A proline in a surface loop, flanked by an isoleucine and a glycine, is the landmark of this site on a bacterial anti-sigma factor antagonist. The binder is a nanobody, altered one replacement at a time, with each new design compared against the best so far, the working design. All structures and changes in binding here are predictions, not measurements.

Target: MNIDIENLDGIIIAHLRAEALDASNAKEFKTKAAALIIPGTTLIFNLGSLQFVDSSGLGALLSCLRQLNASGGALKLCGLVKPVRALFELVRMHRVFEIFNTQEEAIRSYRKDVVTLVD

Starting nanobody: DVQLVESGGGLVQAGGSLRLSCAASGFTYDTIVMYWGRQAPGKGREWVSGIRVHDGKPYYASSVKGRFTISRDNAKNTLYLQMNNLKPEDTALYYCATAVIRRGRTSELTEYWGQGTQVTVSS

This is the structural model for those sequences.
Amino acid sequence: MNIDIENLDGIIIAHLRAEALDASNAKEFKTKAAALIIPGTTLIFNLGSLQFVDSSGLGALLSCLRQLNASGGALKLCGLVKPVRALFELVRMHRVFEIFNTQEEAIRSYRKDVVTLVD
Amino acid sequence: DVQLVESGGGLVQAGGSLRLSCAASGFTYDTIVMYWGRQAPGKGREWVSGIRVHDGKPYYASSVKGRFTISRDNAKNTLYLQMNNLKPEDTALYYCATAVIRRGRTSELTEYWGQGTQVTVSS
């Protein structure tokens, strides 16, 4: 499982390059993600490659969120494909995570205090 | 590469104040966090306070909130920690820390720590 990272002005964007996040790889994911979870980290997980997630995968994501919240950081998600998004909504993960349709929307959410959008 | 040098520690009576400084050199545009931590004798390290890079806003551990104030002088590339109303339990080695993701084709997160400055609070 590869996690590709990039830094955009202090916002870390981590791309999970797996098609599944489940019991078979959730521990590996938590270990690799732990290297990104340092005090004050501002993090986006781009989950656009995921086609499947189970309870172990959700638990791993929740563990990351709790660690970041406890240490002055933040975690947002983006790019969920429809089947994964539907699962998140079924189990009410949309009440736990801030989830954005696109990476750009997630980035903007960190950069905005008050902005009047003129489109 | 990145070097962090802390100063401003010392011996102070309970209720006193100290101001710590962290001079940073070798920083790149790839910095993602900058913060103060501390380690008391015989205990693990704990984070104390930092400034979020993307918005410049401070964050504090609950044990120091309201007593400590973090600030940064970007022109001097220096991080400060103003510590007021010090308590004996604040006695620790205080260190600054940073993490960077290097620009280029290799995306690698690297943490750097200073050697620390001792703060001792007597009752």

That proline is the target's P39, between I38 and G40. In the starting model, the nanobody meets this loop with all three of its binding loops (the CDRs) and framework residue W47. CDR2 also reaches the target's G10, T42 and G72, while CDR1 and CDR3 cover strand residues including N7 and I12.

The first design, A99R in CDR3, ranks worse than the start. The binder's alanine rests against target I38. Arginine keeps that contact and adds a hydrogen bond to the backbone of target A35, but its neighbours pay: binder Y35 leaves target P39, binder E111 leaves target I38, and binder Y59 loses its hydrogen bond to target G40. The longer side chain seems to disturb more than it contributes.

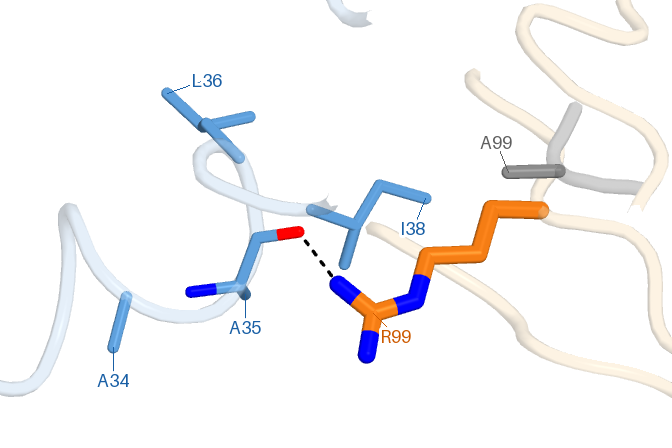
A99R beside target A35, L36 and I38, with the old side chain in gray, the new one in orange and target residues in blue. Dashes in these pictures mark polar contacts in a single prediction; the discussion ignores those that don't recur across predictions.

H54K, in CDR2, brings a large predicted loss. The histidine nestles among target G10, I11, T42 and Y110 and hydrogen-bonds to T42. With lysine, the nanobody cannot be placed reliably on the target. A flexible, charged chain is probably a poor substitute for a compact ring that can pack and hydrogen-bond at once.

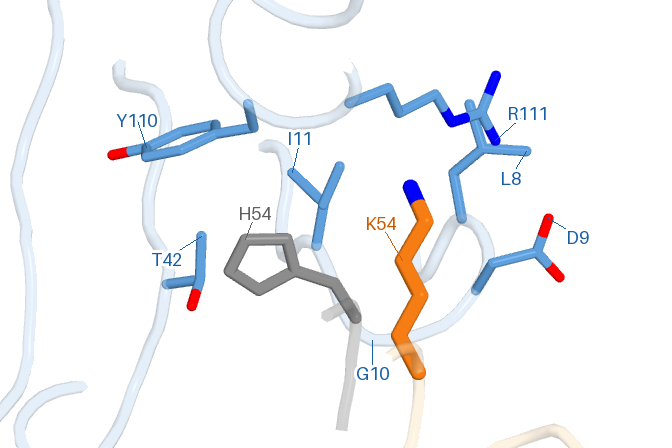
H54K laid onto the earlier design's pose, with target G10, I11, T42 and Y110.

The CDR3 replacement L109F is expected to reduce affinity sharply. Leucine lies against target L36 and I38, where a helix gives way to the loop. Phenylalanine is also hydrophobic, but larger and flatter, so shape may be the trouble. The model yields no dependable arrangement in which to check that idea.

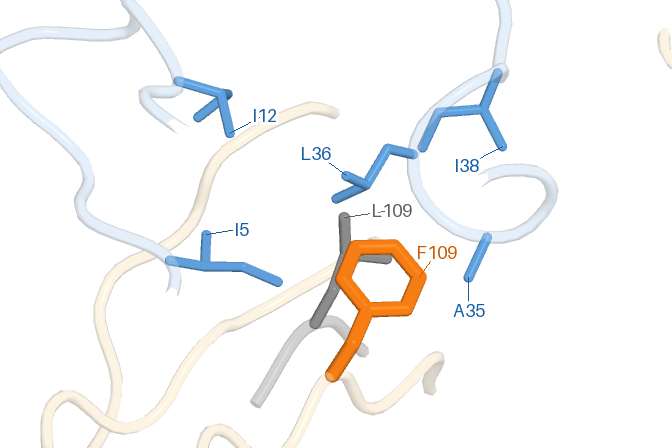
L109F with target I12, A35, L36 and I38.

With Y59R in CDR2, the design ranks worse. Tyrosine covers target P39, G40 and G72 and hydrogen-bonds to the backbone of P39 and G40, whereas arginine only grazes G72. Binder W47 picks up target G72, and binder I101 loses target I5. The loop appears to want a broad surface laid against it, which arginine does not supply here.

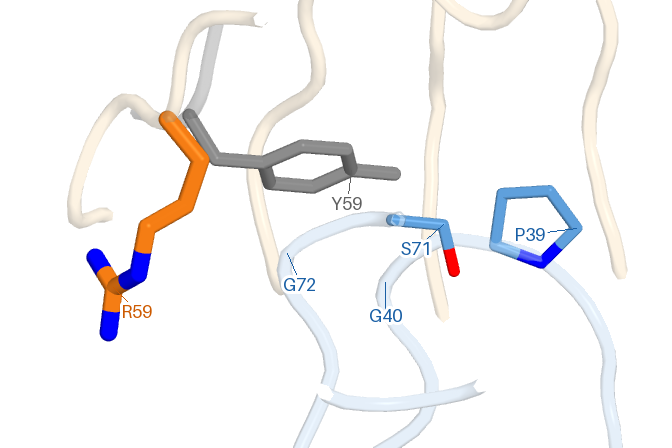
Y59R next to target P39, G40, S71 and G72.

At the same position, Y59F gives a predicted gain and becomes the working design. The ring stays on target P39 and G40, although the hydrogen bonds go with the hydroxyl, the contact with target G72 fades, and binder V33 loses target G40. These losses do not explain a gain. One possibility is that the hydroxyl's bonds never repaid the cost of taking it out of water.

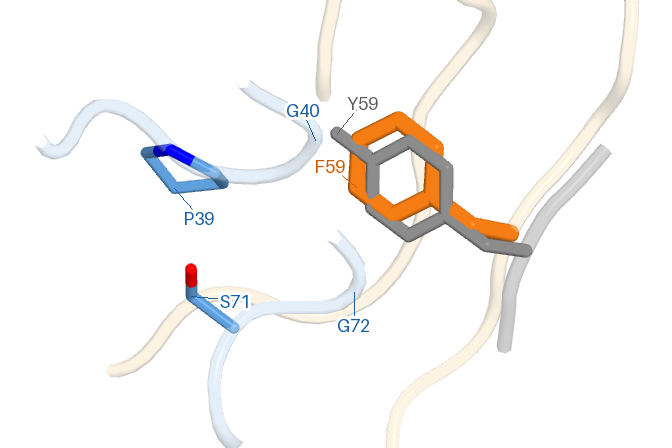
Y59F next to target P39, G40, S71 and G72.

On that background, H54E ranks far worse. The binder's histidine still touches target G10 and I11 and hydrogen-bonds to T42, but with glutamate no trustworthy complex emerges. Since positive and negative replacements both fare badly, the likely requirement is the ring's fit and bonding geometry rather than a particular charge.

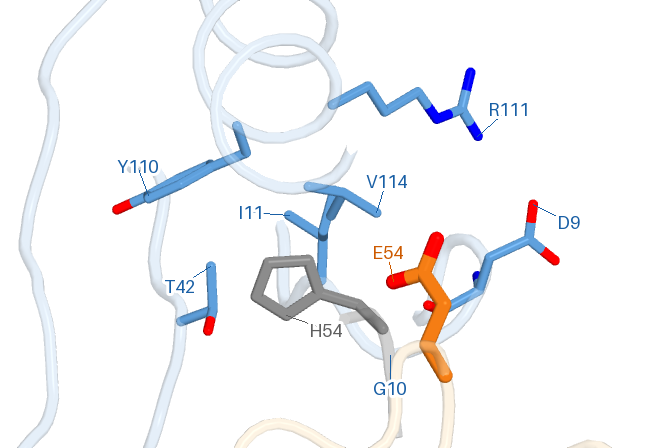
H54E overlaid on the earlier design's pose, with target G10, I11, T42 and Y110.

Next is Y35D in CDR1, a large predicted loss. In the working design, this tyrosine leans on target I38 and P39. The aspartate version has no settled position on the target. Aspartate is short and charged, so it plausibly leaves these nonpolar side chains uncovered while offering them a group that prefers water.

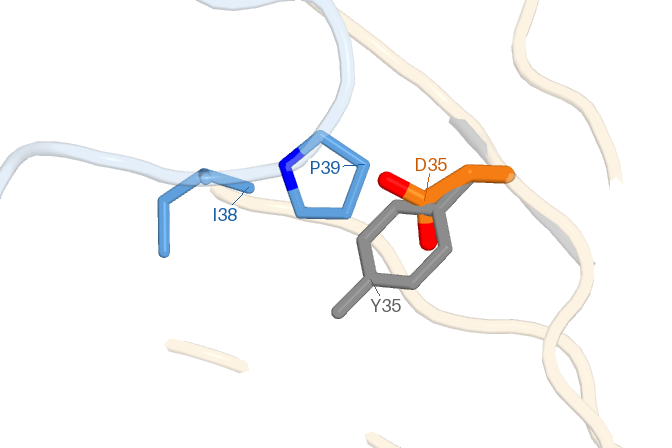
Y35D laid onto the earlier design's pose, beside target I38 and P39.

I32N, also in CDR1, is expected to reduce affinity. Isoleucine spans target N7, G10 and I12, while the similarly sized but polar asparagine merely brushes N7. Binder D30 loses its backbone hydrogen bond to target N7, and binder H54 slips off target G10 and I11. New contacts from binder V53 to target G10 and binder F59 to target G72 do not compensate. The isoleucine may help seat the residues around it.

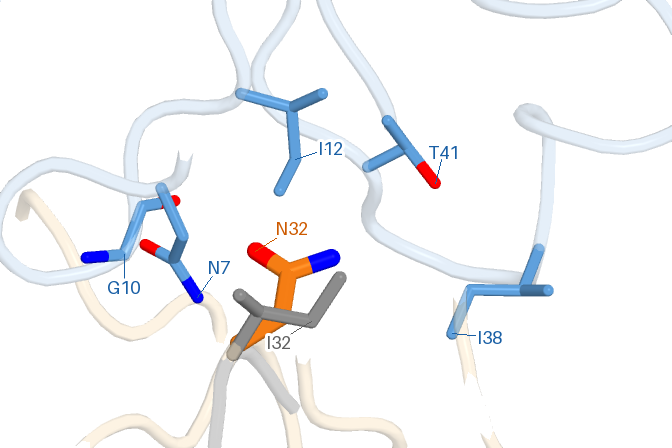
I32N among target N7, G10, I12 and I38.

The design carrying I101P in CDR3 ranks better, making Y59F+I101P the working design. Proline keeps the isoleucine's contacts with target N7 and I12 but gives up I5, and binder A99 eases away from target I38. Meanwhile CDR2 engages more fully: its V53 meets target G10, its F59 reaches target G72, and its K57 hydrogen-bonds to the backbone of target D113. Proline restricts the backbone, so it may hold CDR3 in a shape that suits the whole interface.

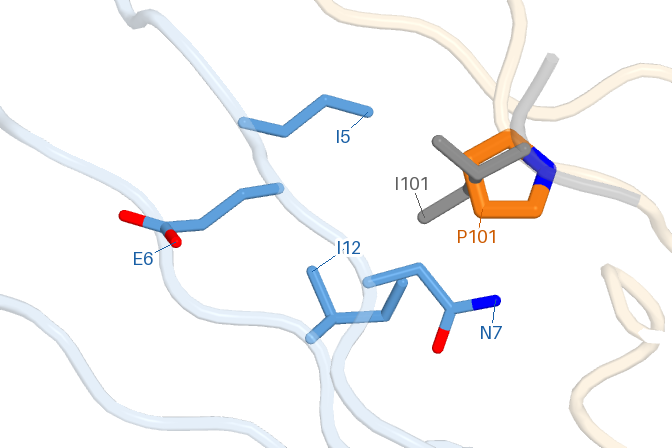
I101P with target I5, N7 and I12.

F59Y, which restores the original tyrosine, produces a large predicted loss. Where phenylalanine covers target P39, G40 and G72, tyrosine holds only G72, and its earlier hydrogen bonds do not return. The nanobody shifts: its Y35 gains target I38, but its I32 loses target G10 and I38, and its R52 no longer bonds to the backbone of target G72. The hydroxyl seems to cost more alongside binder P101, a reminder that a replacement's effect depends on its background.

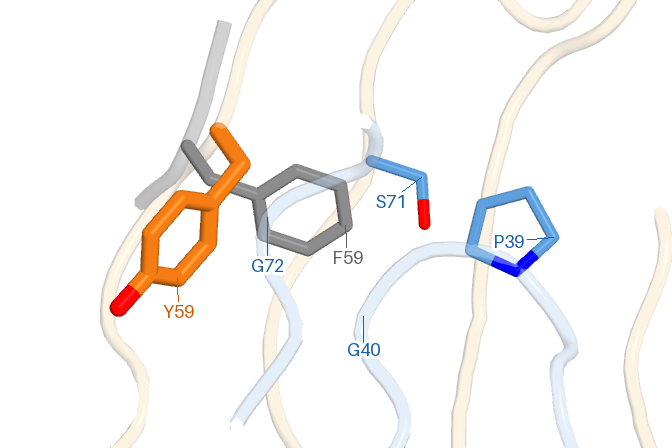
F59Y beside target P39, G40, S71 and G72.

In CDR2, V53Y ranks far worse. Valine fits against target G10, whereas tyrosine makes only glancing contact with target D9. Binder A99 regains target I38, but the bond from binder K57 to target D113 disappears. Glycine allows a close approach to the target's backbone, and a large ring probably cannot tuck in as valine does.

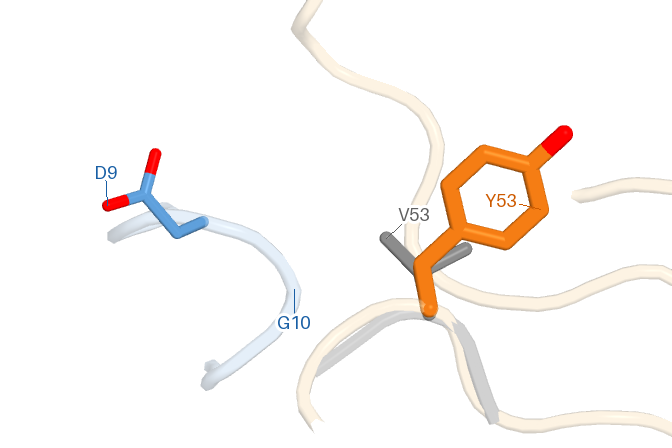
V53Y near target D9 and G10.

A predicted loss follows from R102L in CDR3. The arginine only skims target I5, and leucine finds no lasting contact at all. Elsewhere, binder A99 returns to target I38, and binder T106 forms a backbone-to-backbone hydrogen bond with target I5. The contacts offer no clear explanation for this result.

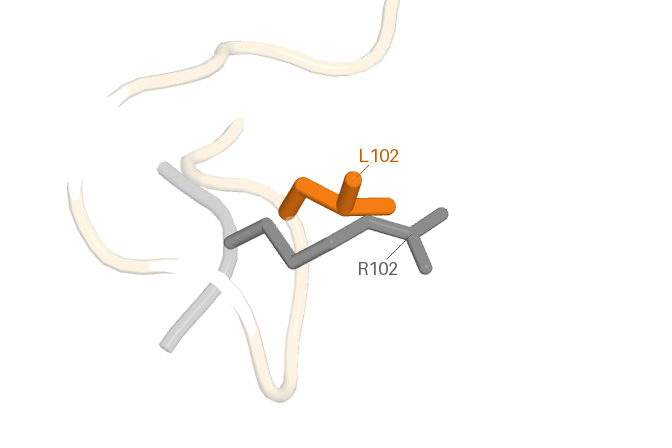
R102L, with no target residue close enough to be drawn.

A99I is expected to reduce affinity greatly. The binder's alanine now hardly reaches target I38, yet a bigger hydrophobic side chain leaves the nanobody's placement uncertain. Taken with the earlier arginine, this suggests that the position needs to stay small. A light contact does not necessarily mean there is room to fill.

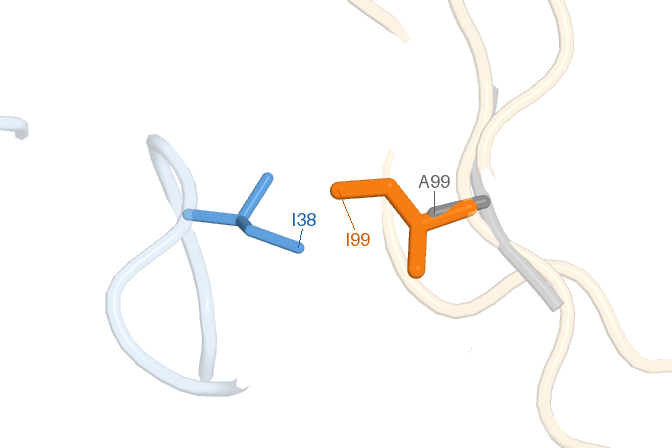
A99I beside target I38.

The F59T design ranks far worse. Threonine retains target G72 but abandons P39 and G40. Nearby contacts reshuffle: binder I32 and V33 trade target I38 for N7 and G40 respectively, binder W47 gains target G72, and binder R52 loses target G40. Like arginine and the restored tyrosine, threonine leaves the proline and glycine without the ring's cover, which probably accounts for the loss.

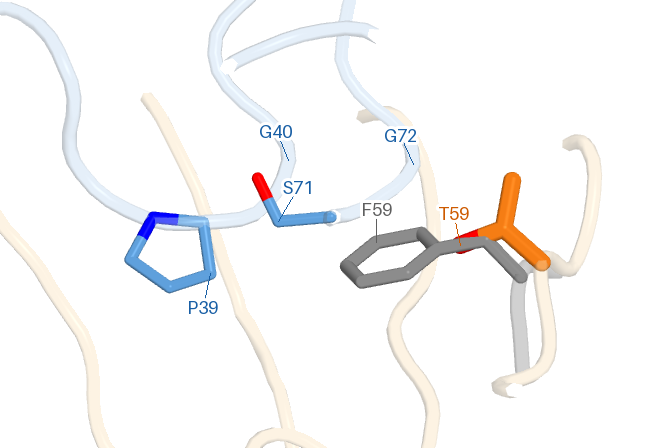
F59T with target P39, G40, S71 and G72.

L109F, now tried on Y59F+I101P, again gives a large predicted loss. This time the ring can be placed: it keeps leucine's contacts with target L36 and I38 and adds I12 and A35. Binder S107 gains a hydrogen bond to the backbone of target K32, while binder K57 loses its bond to target D113. The richer contacts do not explain the outcome, though both attempts are consistent with a ring too bulky to sit comfortably here.

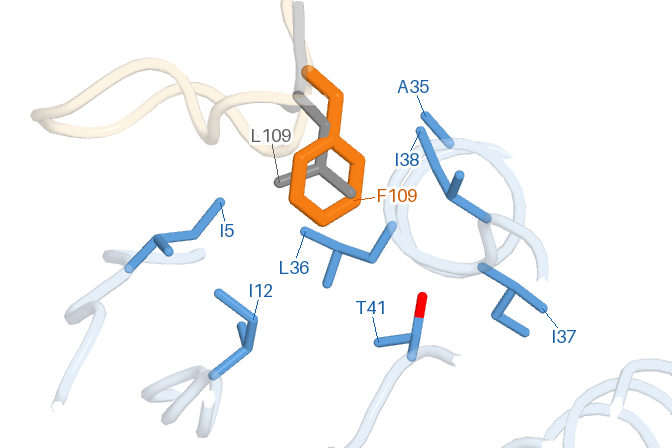
L109F among target I12, A35, L36 and I38.

The best design overall is Y59F+I101P, which ranks far better than the start and has a confidently predicted interface.

Final nanobody: DVQLVESGGGLVQAGGSLRLSCAASGFTYDTIVMYWGRQAPGKGREWVSGIRVHDGKPFYASSVKGRFTISRDNAKNTLYLQMNNLKPEDTALYYCATAVPRRGRTSELTEYWGQGTQVTVSS

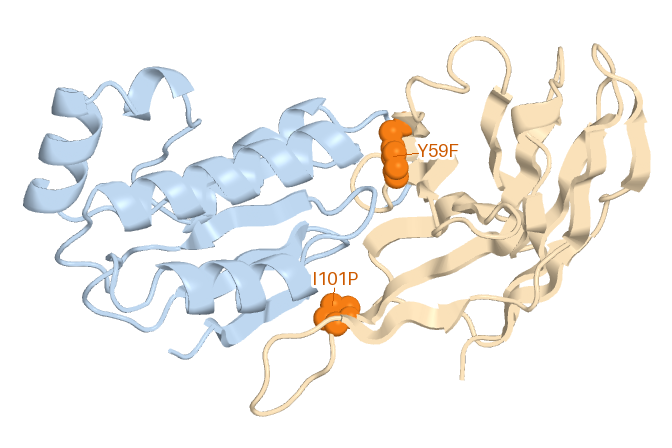
The whole final complex, with the target in pale blue, the binder in pale orange and the side chains changed by Y59F+I101P as orange spheres.

The predictions favor a binder that covers the target's I38, P39 and G40 loop with well-fitted, largely nonpolar surfaces. On the binder, that means phenylalanine at 59, the aromatic Y35 alongside the untested W47, and leucine at 109 against target L36 and I38. Around target G10 and I12, they favor the binder's compact I32 and V53, with proline at 101. Binder position 54 does best as histidine, packing near target I11 and Y110 and hydrogen-bonding to T42. Alanine is preferred at binder position 99 and, for unclear reasons, arginine at 102.

On the binder, the predictions argue against charge at 35 or 54, a polar side chain at 32, a hydroxyl or loss of the ring at 59, and extra bulk at 53, 99 or 109. At this site, an added contact or hydrogen bond appears to matter less than a side chain that lets the rest of the interface stay seated.